A tyrosine stands among the helices of this binding site, with nonpolar patches and several arginines sharing the same surface. The target was a putative transcription regulator protein from Maricaulaceae, possibly a single domain of it, and the starting design was a 91-residue minibinder. All structures and binding effects here were predicted by models, and experiments might disagree.

Target sequence: MSASAPNTPDLATLDDQLCFAIYSANTAINRMYRPYLSKLGLTYPQYIALLALWETDDVTVGALGKRLYLDTNTLTPLLKRLEGMGHLTRTRDPRDERVVRIRLTDQGRALKAQATDALACVHAMASEGDVDLKPWIEALNHLREQALKKAQCADK

Starting binder: SSKEIKKQIKAAAREFEEAFKKGASVKELRSLLRNLFNLVKKYAKSGGKIFGALFLLQKFTFLLQIASDADEFEDEEFDEEEEELEELAAQ

A model of the two together, with the target as the first chain:
């Protein structure tokens, strides 16, 4: 970790440090997950989608896209690949053929335990040391909310 | 100039997005992403501040992974270029 000079911080410099910290942390985390996800036959976006479904199964494509901050055009090919792998089904809602519902298969549900086992090392490293991850998660969620509000103001 | 390179980055980004939406092949998307990495590297060397462009590269790497199977492309393909950009950004 590089320590910044605290005696004359300026806002532009702090913004630059934050942006680079987020970028580099995301890069490092993705590289850390990569060998374990590859053994599961998953790409990182596939894993993220499965994480959401393991938490809440039987959702519409629209609801899942909202949770993942992905539009339908991005999410649909991702879900088609997961369906082709046998982890989920995509079915049209009998009440409205324009709505597609996503449900885990037995294979997709069972994959959660396999992923937990395979990623145990990664998750142990994430909780290593004295750092509690909850404040970091809260700060990142707050940052996301602030960025979304700023985008809405720019649209006015 | 750095302003011209920034304009080229925006155009390359639009090209990638259009290709992705049209269902372009993984090979085509990879080529477009590599071109985008080269433009961002050029921008950094011209004195441009590349932090926004780094997030754009992360977004498109994510989209490439969406278009790919796990065994279709080596995940390490852009590691060296990312490391070079990180060094340039840290200066």
């Amino acid at each position: 970790m590089s320590a910044s000079a605290p005696n004359t911080p300026d806002l532009a410099t702090l913004d630059d440090q934050l942006c680079f910290a987020i970028y580099s942390a995301n890069t490092a985390i993705n590289r850390m997950y990569r060998p374990y996800l590859s053994k599961l036959g998953l790409t990182y976006p596939q894993y993220i989608a499965l994480l959401a479904l393991w938490e809440t199964d039987d959702v519409t494509v629209g609801a899942l896209g909202k949770r993942l901050y992905l539009d339908t055009n991005t999410l649909t090919p991702l879900l088609k690949r997961l369906e082709g792998m046998g982890h989920l089904t995509r079915t049209r809602d009998p009440r409205d053929e324009r709505v597609v519902r996503i449900r885990l298969t037995d294979q997709g549900r069972a994959l959660k335990a396999q992923a937990t086992d395979a990623l145990a090392c990664v998750h142990a490293m994430a909780s290593e040391g004295d750092v509690d991850l909850k404040p970091w998660i809260e700060a990142l969620n707050h940052l996301r909310e602030q960025a979304l509000k700023k985008a809405q103001c720019a649209d006015k | 100039s750095s302003k011209e390179i920034k304009k080229q980055i925006k155009a390359a980004a639009r090209e990638f997005e259009e290709a992705f939406k049209k269902g372009a092949s993984v090979k085509e998307l990879r080529s477009l992403l590599r071109n985008l990495f080269n433009l961002v590297k050029k921008y950094a060397k011209s004195g441009g501040k590349i932090f926004g462009a780094l997030f754009l590269l992360q977004k498109f790497t994510f989209l490439l992974q969406i278009a790919s199977d796990a065994d279709e492309f080596e995940d390490e393909e852009f590691d060296e270029e990312e490391e070079e950009l990180e060094e340039l950004a840290a200066q």

## Design 1: F51W+I66L+D79E

Binder F51 lay against target D16 and C19, I66 against target P45, P77 and L78, and D79 formed salt bridges with target R31 and R34. Predicted binding was worse than that of the incumbent, the best design so far. W51 exchanged C19 for target F20, L66 reached target T74 but lost a backbone hydrogen bond to target R81, and E79 only grazed R31. Any of these shifts could have contributed.

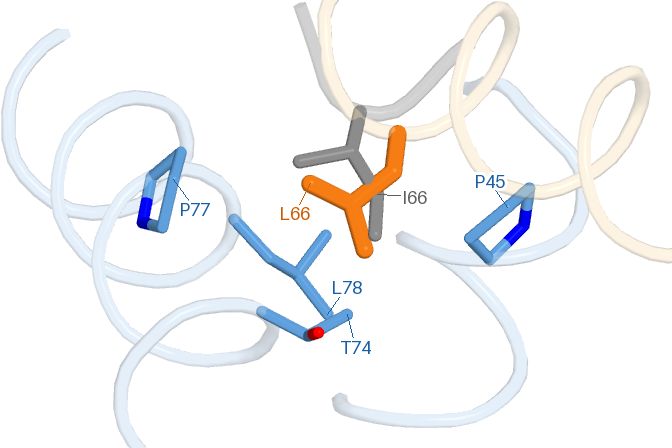
I66L with target P45, T74, P77 and L78, showing the old side chain in gray, the new in orange and the target in blue. Each close-up shows one of several predicted models, with close polar atoms joined by dashes; the text goes by what most predictions agree on, which may be fewer bonds.

## Design 2: D79S+E82D

Both original acids paired with target R31, and D79 also with R34. Judged against the incumbent, the replacements conferred no clear change in predicted binding. S79 gave up its salt bridges, while D82 kept its own and hydrogen-bonded to target Y23, so loss and gain may have canceled.

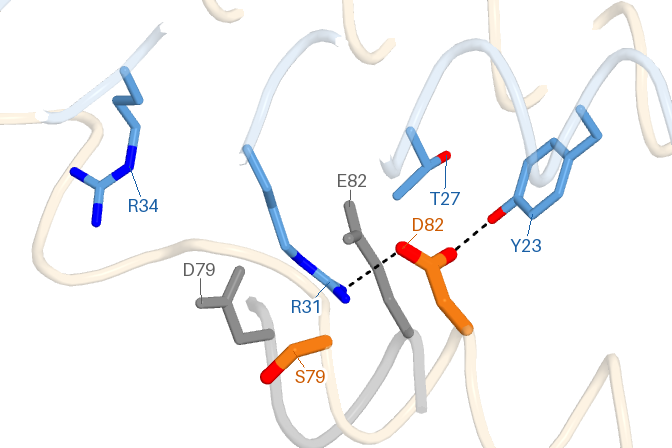
D79S and E82D with target Y23, T27, R31 and R34.

## Design 3: E83D

E83, in binder helix 4, only brushed target R31. Carrying E83D, the binder was predicted to bind better and became the incumbent. D83 formed a salt bridge with R31, probably because the shorter side chain held the same charge in a better position.

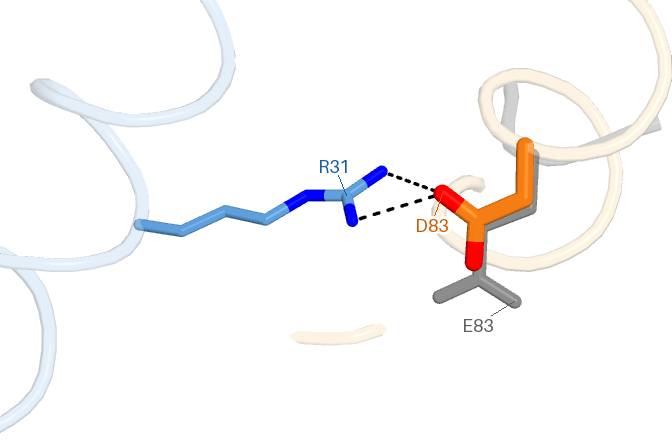
E83D with target R31.

## Design 4: D69T

Binder loop residue D69 formed a salt bridge with target R81. Introducing D69T had little effect on modelled binding, and it was not kept. T69 rested against R81, while binder E72 took up the salt bridge and backbone hydrogen bonds appeared to target T43 and Q46. These may have compensated.

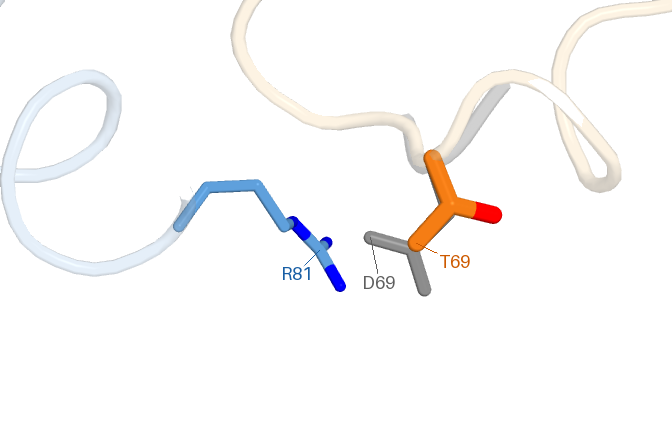
D69T with target R81.

## Design 5: A70Y

A70, in the same loop, touched target G41 and L42. With A70Y installed, the design was predicted to be an equivalent binder, and the incumbent stayed. Y70 contacted only G41, so the large ring apparently found no extra surface to cover.

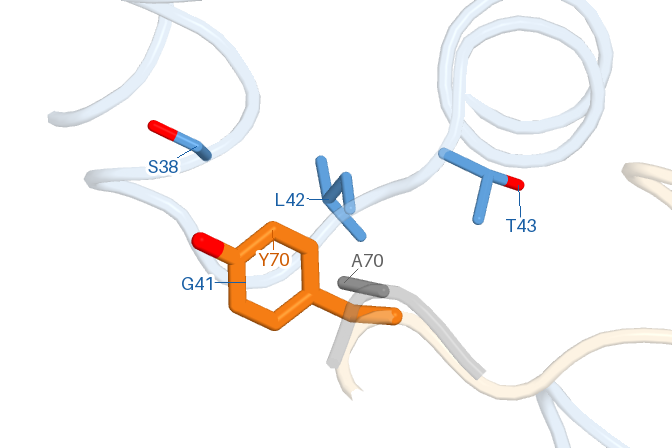
A70Y with target S38, G41, L42 and T43.

## Design 6: I66L+E82P+E86A

Binder I66 sat on target P45, P77 and L78, E82 paired with target R31, and E86 lay against target F20 and Y23. Predicted binding was far worse than the incumbent's. L66 again lost the backbone bond to R81, P82 touched target Y23 and T27 without a salt bridge, and A86 no longer reached Y23. Proline lacks a backbone NH and may have disrupted helix 4, though its effect was not isolated.

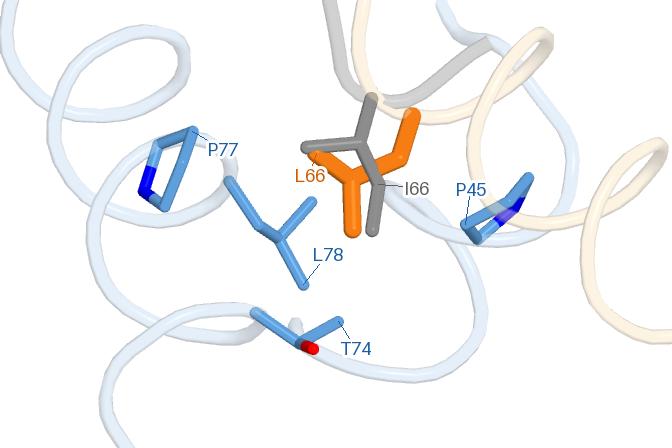
I66L with target P45, T74, P77 and L78.

## Design 7: L57I

L57, in binder helix 3, had no lasting contact with the target. Judged against the incumbent, L57I left computed binding about the same and was not adopted. I57 made no stable contact either, consistent with a conservative swap outside the interface.

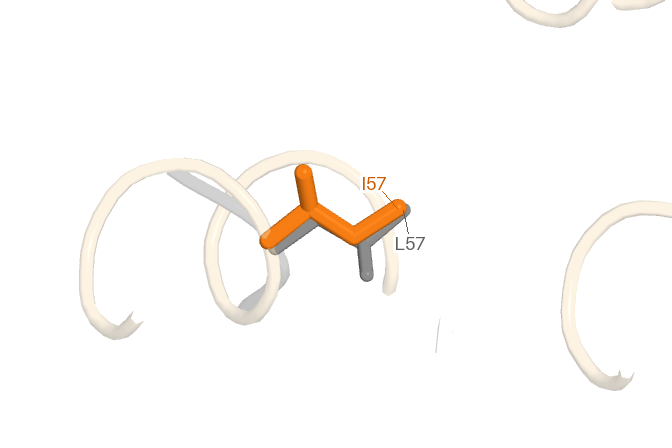
L57I, with no target residue near enough to draw.

## Design 8: D69Y+D79Q+A89W

Binder D69 paired with target R81, D79 with target R31 and R34, and A89 touched target F20. Carrying these replacements, the binder was predicted to bind far worse. It could not be placed reliably on the target, so its contacts were unknown. Removing two acids while adding two bulky rings may have upset both charge pairing and fit.

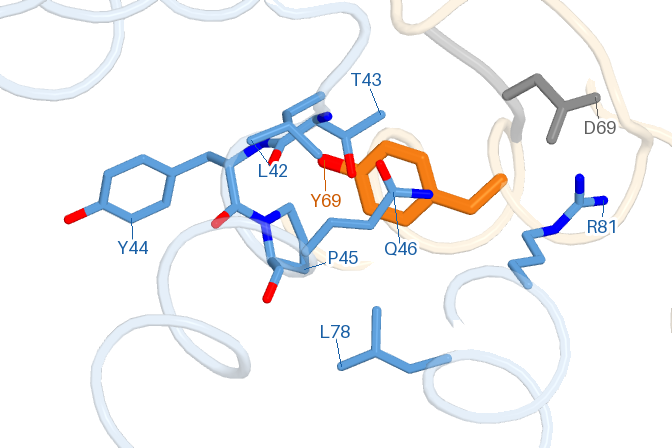
D69Y laid onto the earlier design's pose, with target L42, T43, Y44, P45, Q46, L78 and R81.

## Design 9: K49R+D69A+E82M

The original residues formed salt bridges with target D16, R81 and R31, respectively. Together, the replacements impaired predicted binding. R49 kept its bridge but lost its packing, A69 hardly reached the target, and M82 lay against target Y23. Binder I66 also lost its backbone bond to R81. Giving up polar contacts with little in return was a plausible cause.

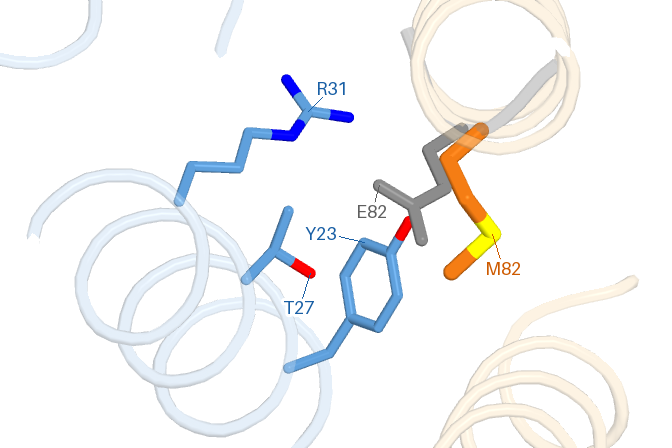
E82M with target Y23, T27 and R31.

## Design 10: D69T+A70P+E82Q

Binder D69 and E82 paired with target R81 and R31, and A70 touched target G41 and L42. With all three replacements installed, the design was predicted to be a superior binder and became the incumbent. P70 extended its contacts to target S38 and T43, while T69 and Q82 touched the target only lightly. Backbone hydrogen bonds formed to target T43 and Q46, and others to R34 and R81 disappeared. Proline may have stiffened the loop in a close-fitting shape. D69T alone had been neutral, but A70P and E82Q were never separated.

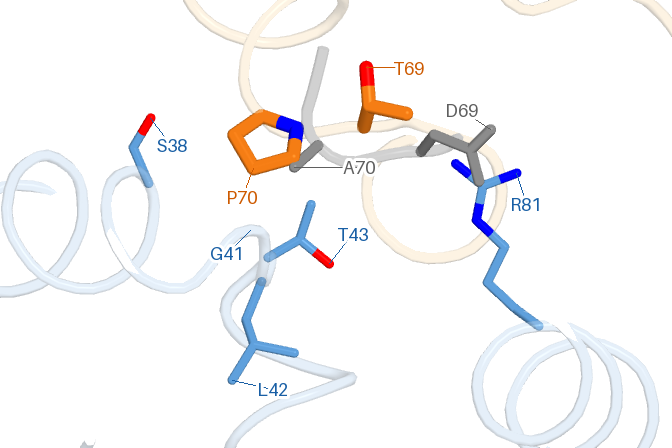
A70P and D69T with target S38, G41, L42, T43 and R81.

## Design 11: S68A+Q82N

Binder S68 made a backbone hydrogen bond with target Q46, and Q82 grazed target Y23, T27 and R31. Predicted binding was on par with that of the incumbent, which stayed. A68 retained the bond, suggesting that the serine hydroxyl was dispensable. N82 hydrogen-bonded to Y23 without evident benefit.

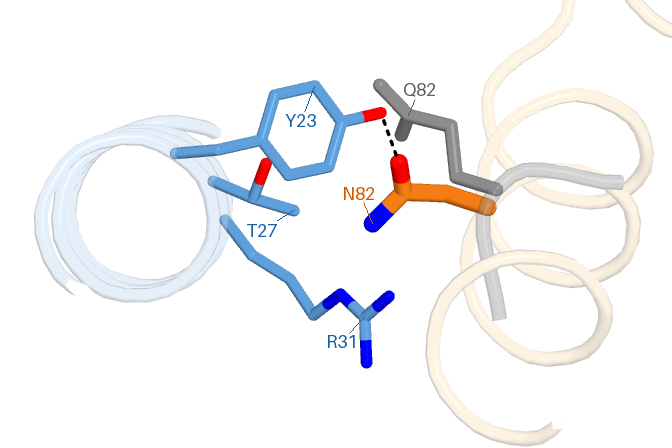
Q82N with target Y23, T27 and R31.

## Design 12: Q58R+F62W+E86V

Binder Q58 hydrogen-bonded to target N26, T27 and the Y23 backbone. F62 lay on target P45, L70 and T74, and E86 on target F20 and Y23. Judged against the incumbent, the replacements greatly diminished predicted binding. R58 touched Y23 but lost the hydrogen bonds, W62 shifted to target Y44, P45 and I48, and V86 kept the old contacts. The larger side chains may have unseated helix 3, although no single replacement could be blamed.

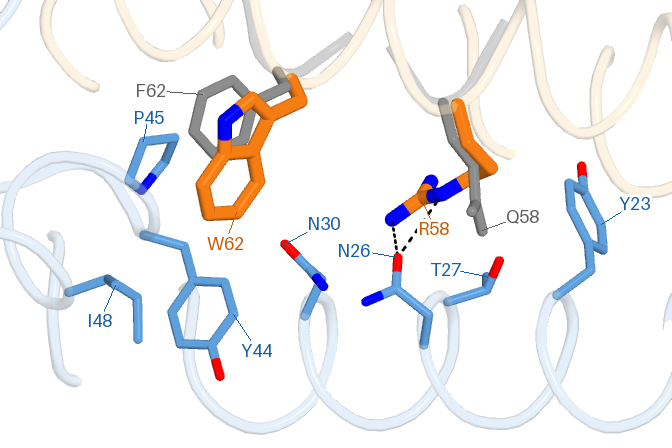
Q58R and F62W with target Y23, N26, T27, N30, Y44, P45 and I48.

## Design 13: F51Y+L57I

In the incumbent, F51 lay against target D16 and F20, while L57 made no persistent target contact. Carrying both replacements, the binder was predicted to bind better and became the new incumbent. Y51 kept the same partners, and I57 just brushed target Y23, so the contacts did not explain the gain. The earlier neutral result for L57I pointed tentatively to tyrosine, whose hydroxyl might suit a partly polar spot.

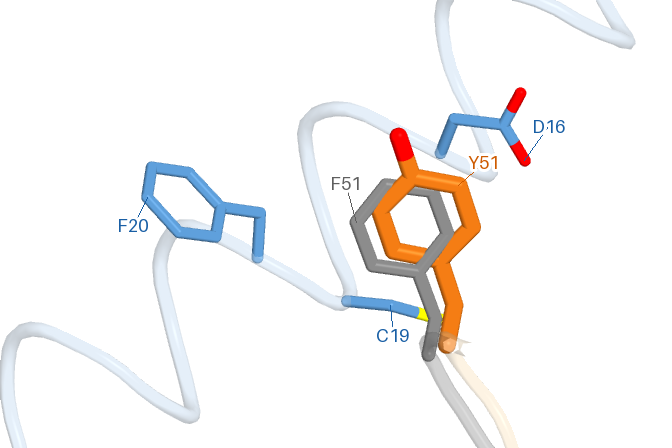
F51Y with target D16, C19 and F20.

## Design 14: F55L+S68K+L85Y

Binder F55 rested on target C19, S68 made its backbone bond with target Q46, and L85 had no regular target partner. Introduced together, the replacements severely impaired modelled binding. L55 still touched C19 and Y85 reached target Y23, but K68 lost the bond and binder P70 no longer touched target S38. A positive charge near target R81 may have displaced the loop, though the other replacements could also have mattered.

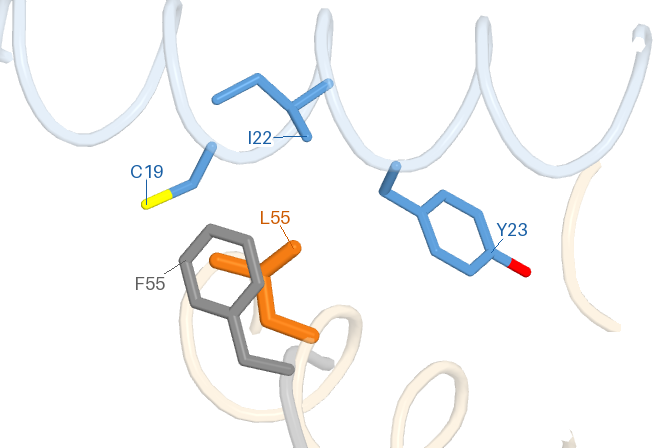
F55L with target C19, I22 and Y23.

## Design 15: A90R

A90, near the end of binder helix 4, touched target F20. With A90R installed, the design was predicted to be an equivalent binder, and the incumbent stayed. R90 kept that contact, and its charge found no partner, suggesting room for a long side chain but no reward.

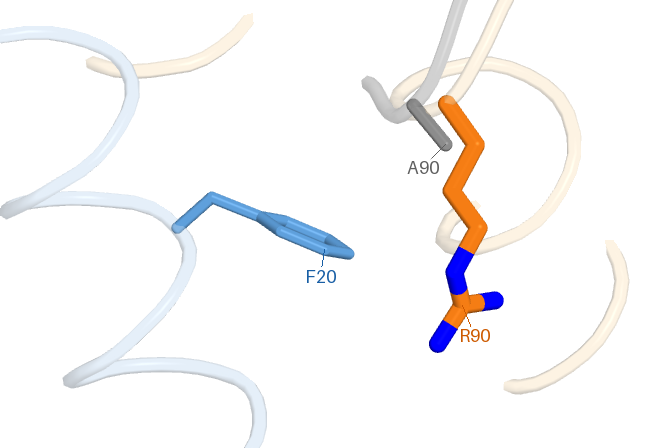
A90R with target F20.

## What the target favored

Design 13 was the best overall, predicted to bind far better than the start. It carried F51Y+L57I+D69T+A70P+E82Q+E83D.

Final binder: SSKEIKKQIKAAAREFEEAFKKGASVKELRSLLRNLFNLVKKYAKSGGKIYGALFLIQKFTFLLQIASTPDEFEDEEFDEEQDELEELAAQ

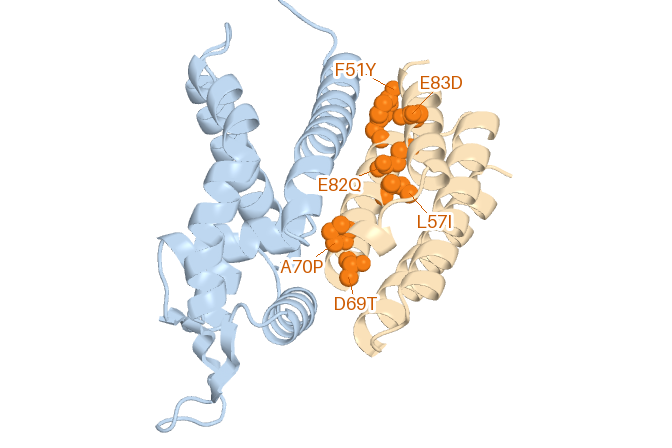
The final complex, with the target pale blue, the binder pale orange and side chains changed from the start as orange spheres.

The predictions favored a largely nonpolar face on binder helix 3. Y51, L54 and F55 covered target C19, F20 and Y23, while F62, L63 and I66 covered target P45, L70, T74, P77 and L78. Between them, Q58 supplied a hydrogen bond to the target Y23 backbone, and at one end binder K49 paired with target D16.

In the following loop, the favored design had proline at 70 against target S38 and G41 to T43, with backbone hydrogen bonds nearby and E72 facing target R81. On helix 4, aspartate at 83 was preferred to glutamate and joined D79 at target R31. Binder positions 69 and 82 did not need to be acidic, and 90 tolerated a long side chain.

The predictions argued for caution with tryptophan at binder positions 51, 62 or 89, arginine at 58, leucine at 55 or 66, lysine at 68 and proline within helix 4. Each appeared only alongside other replacements, so these warnings applied most firmly to the combinations tested.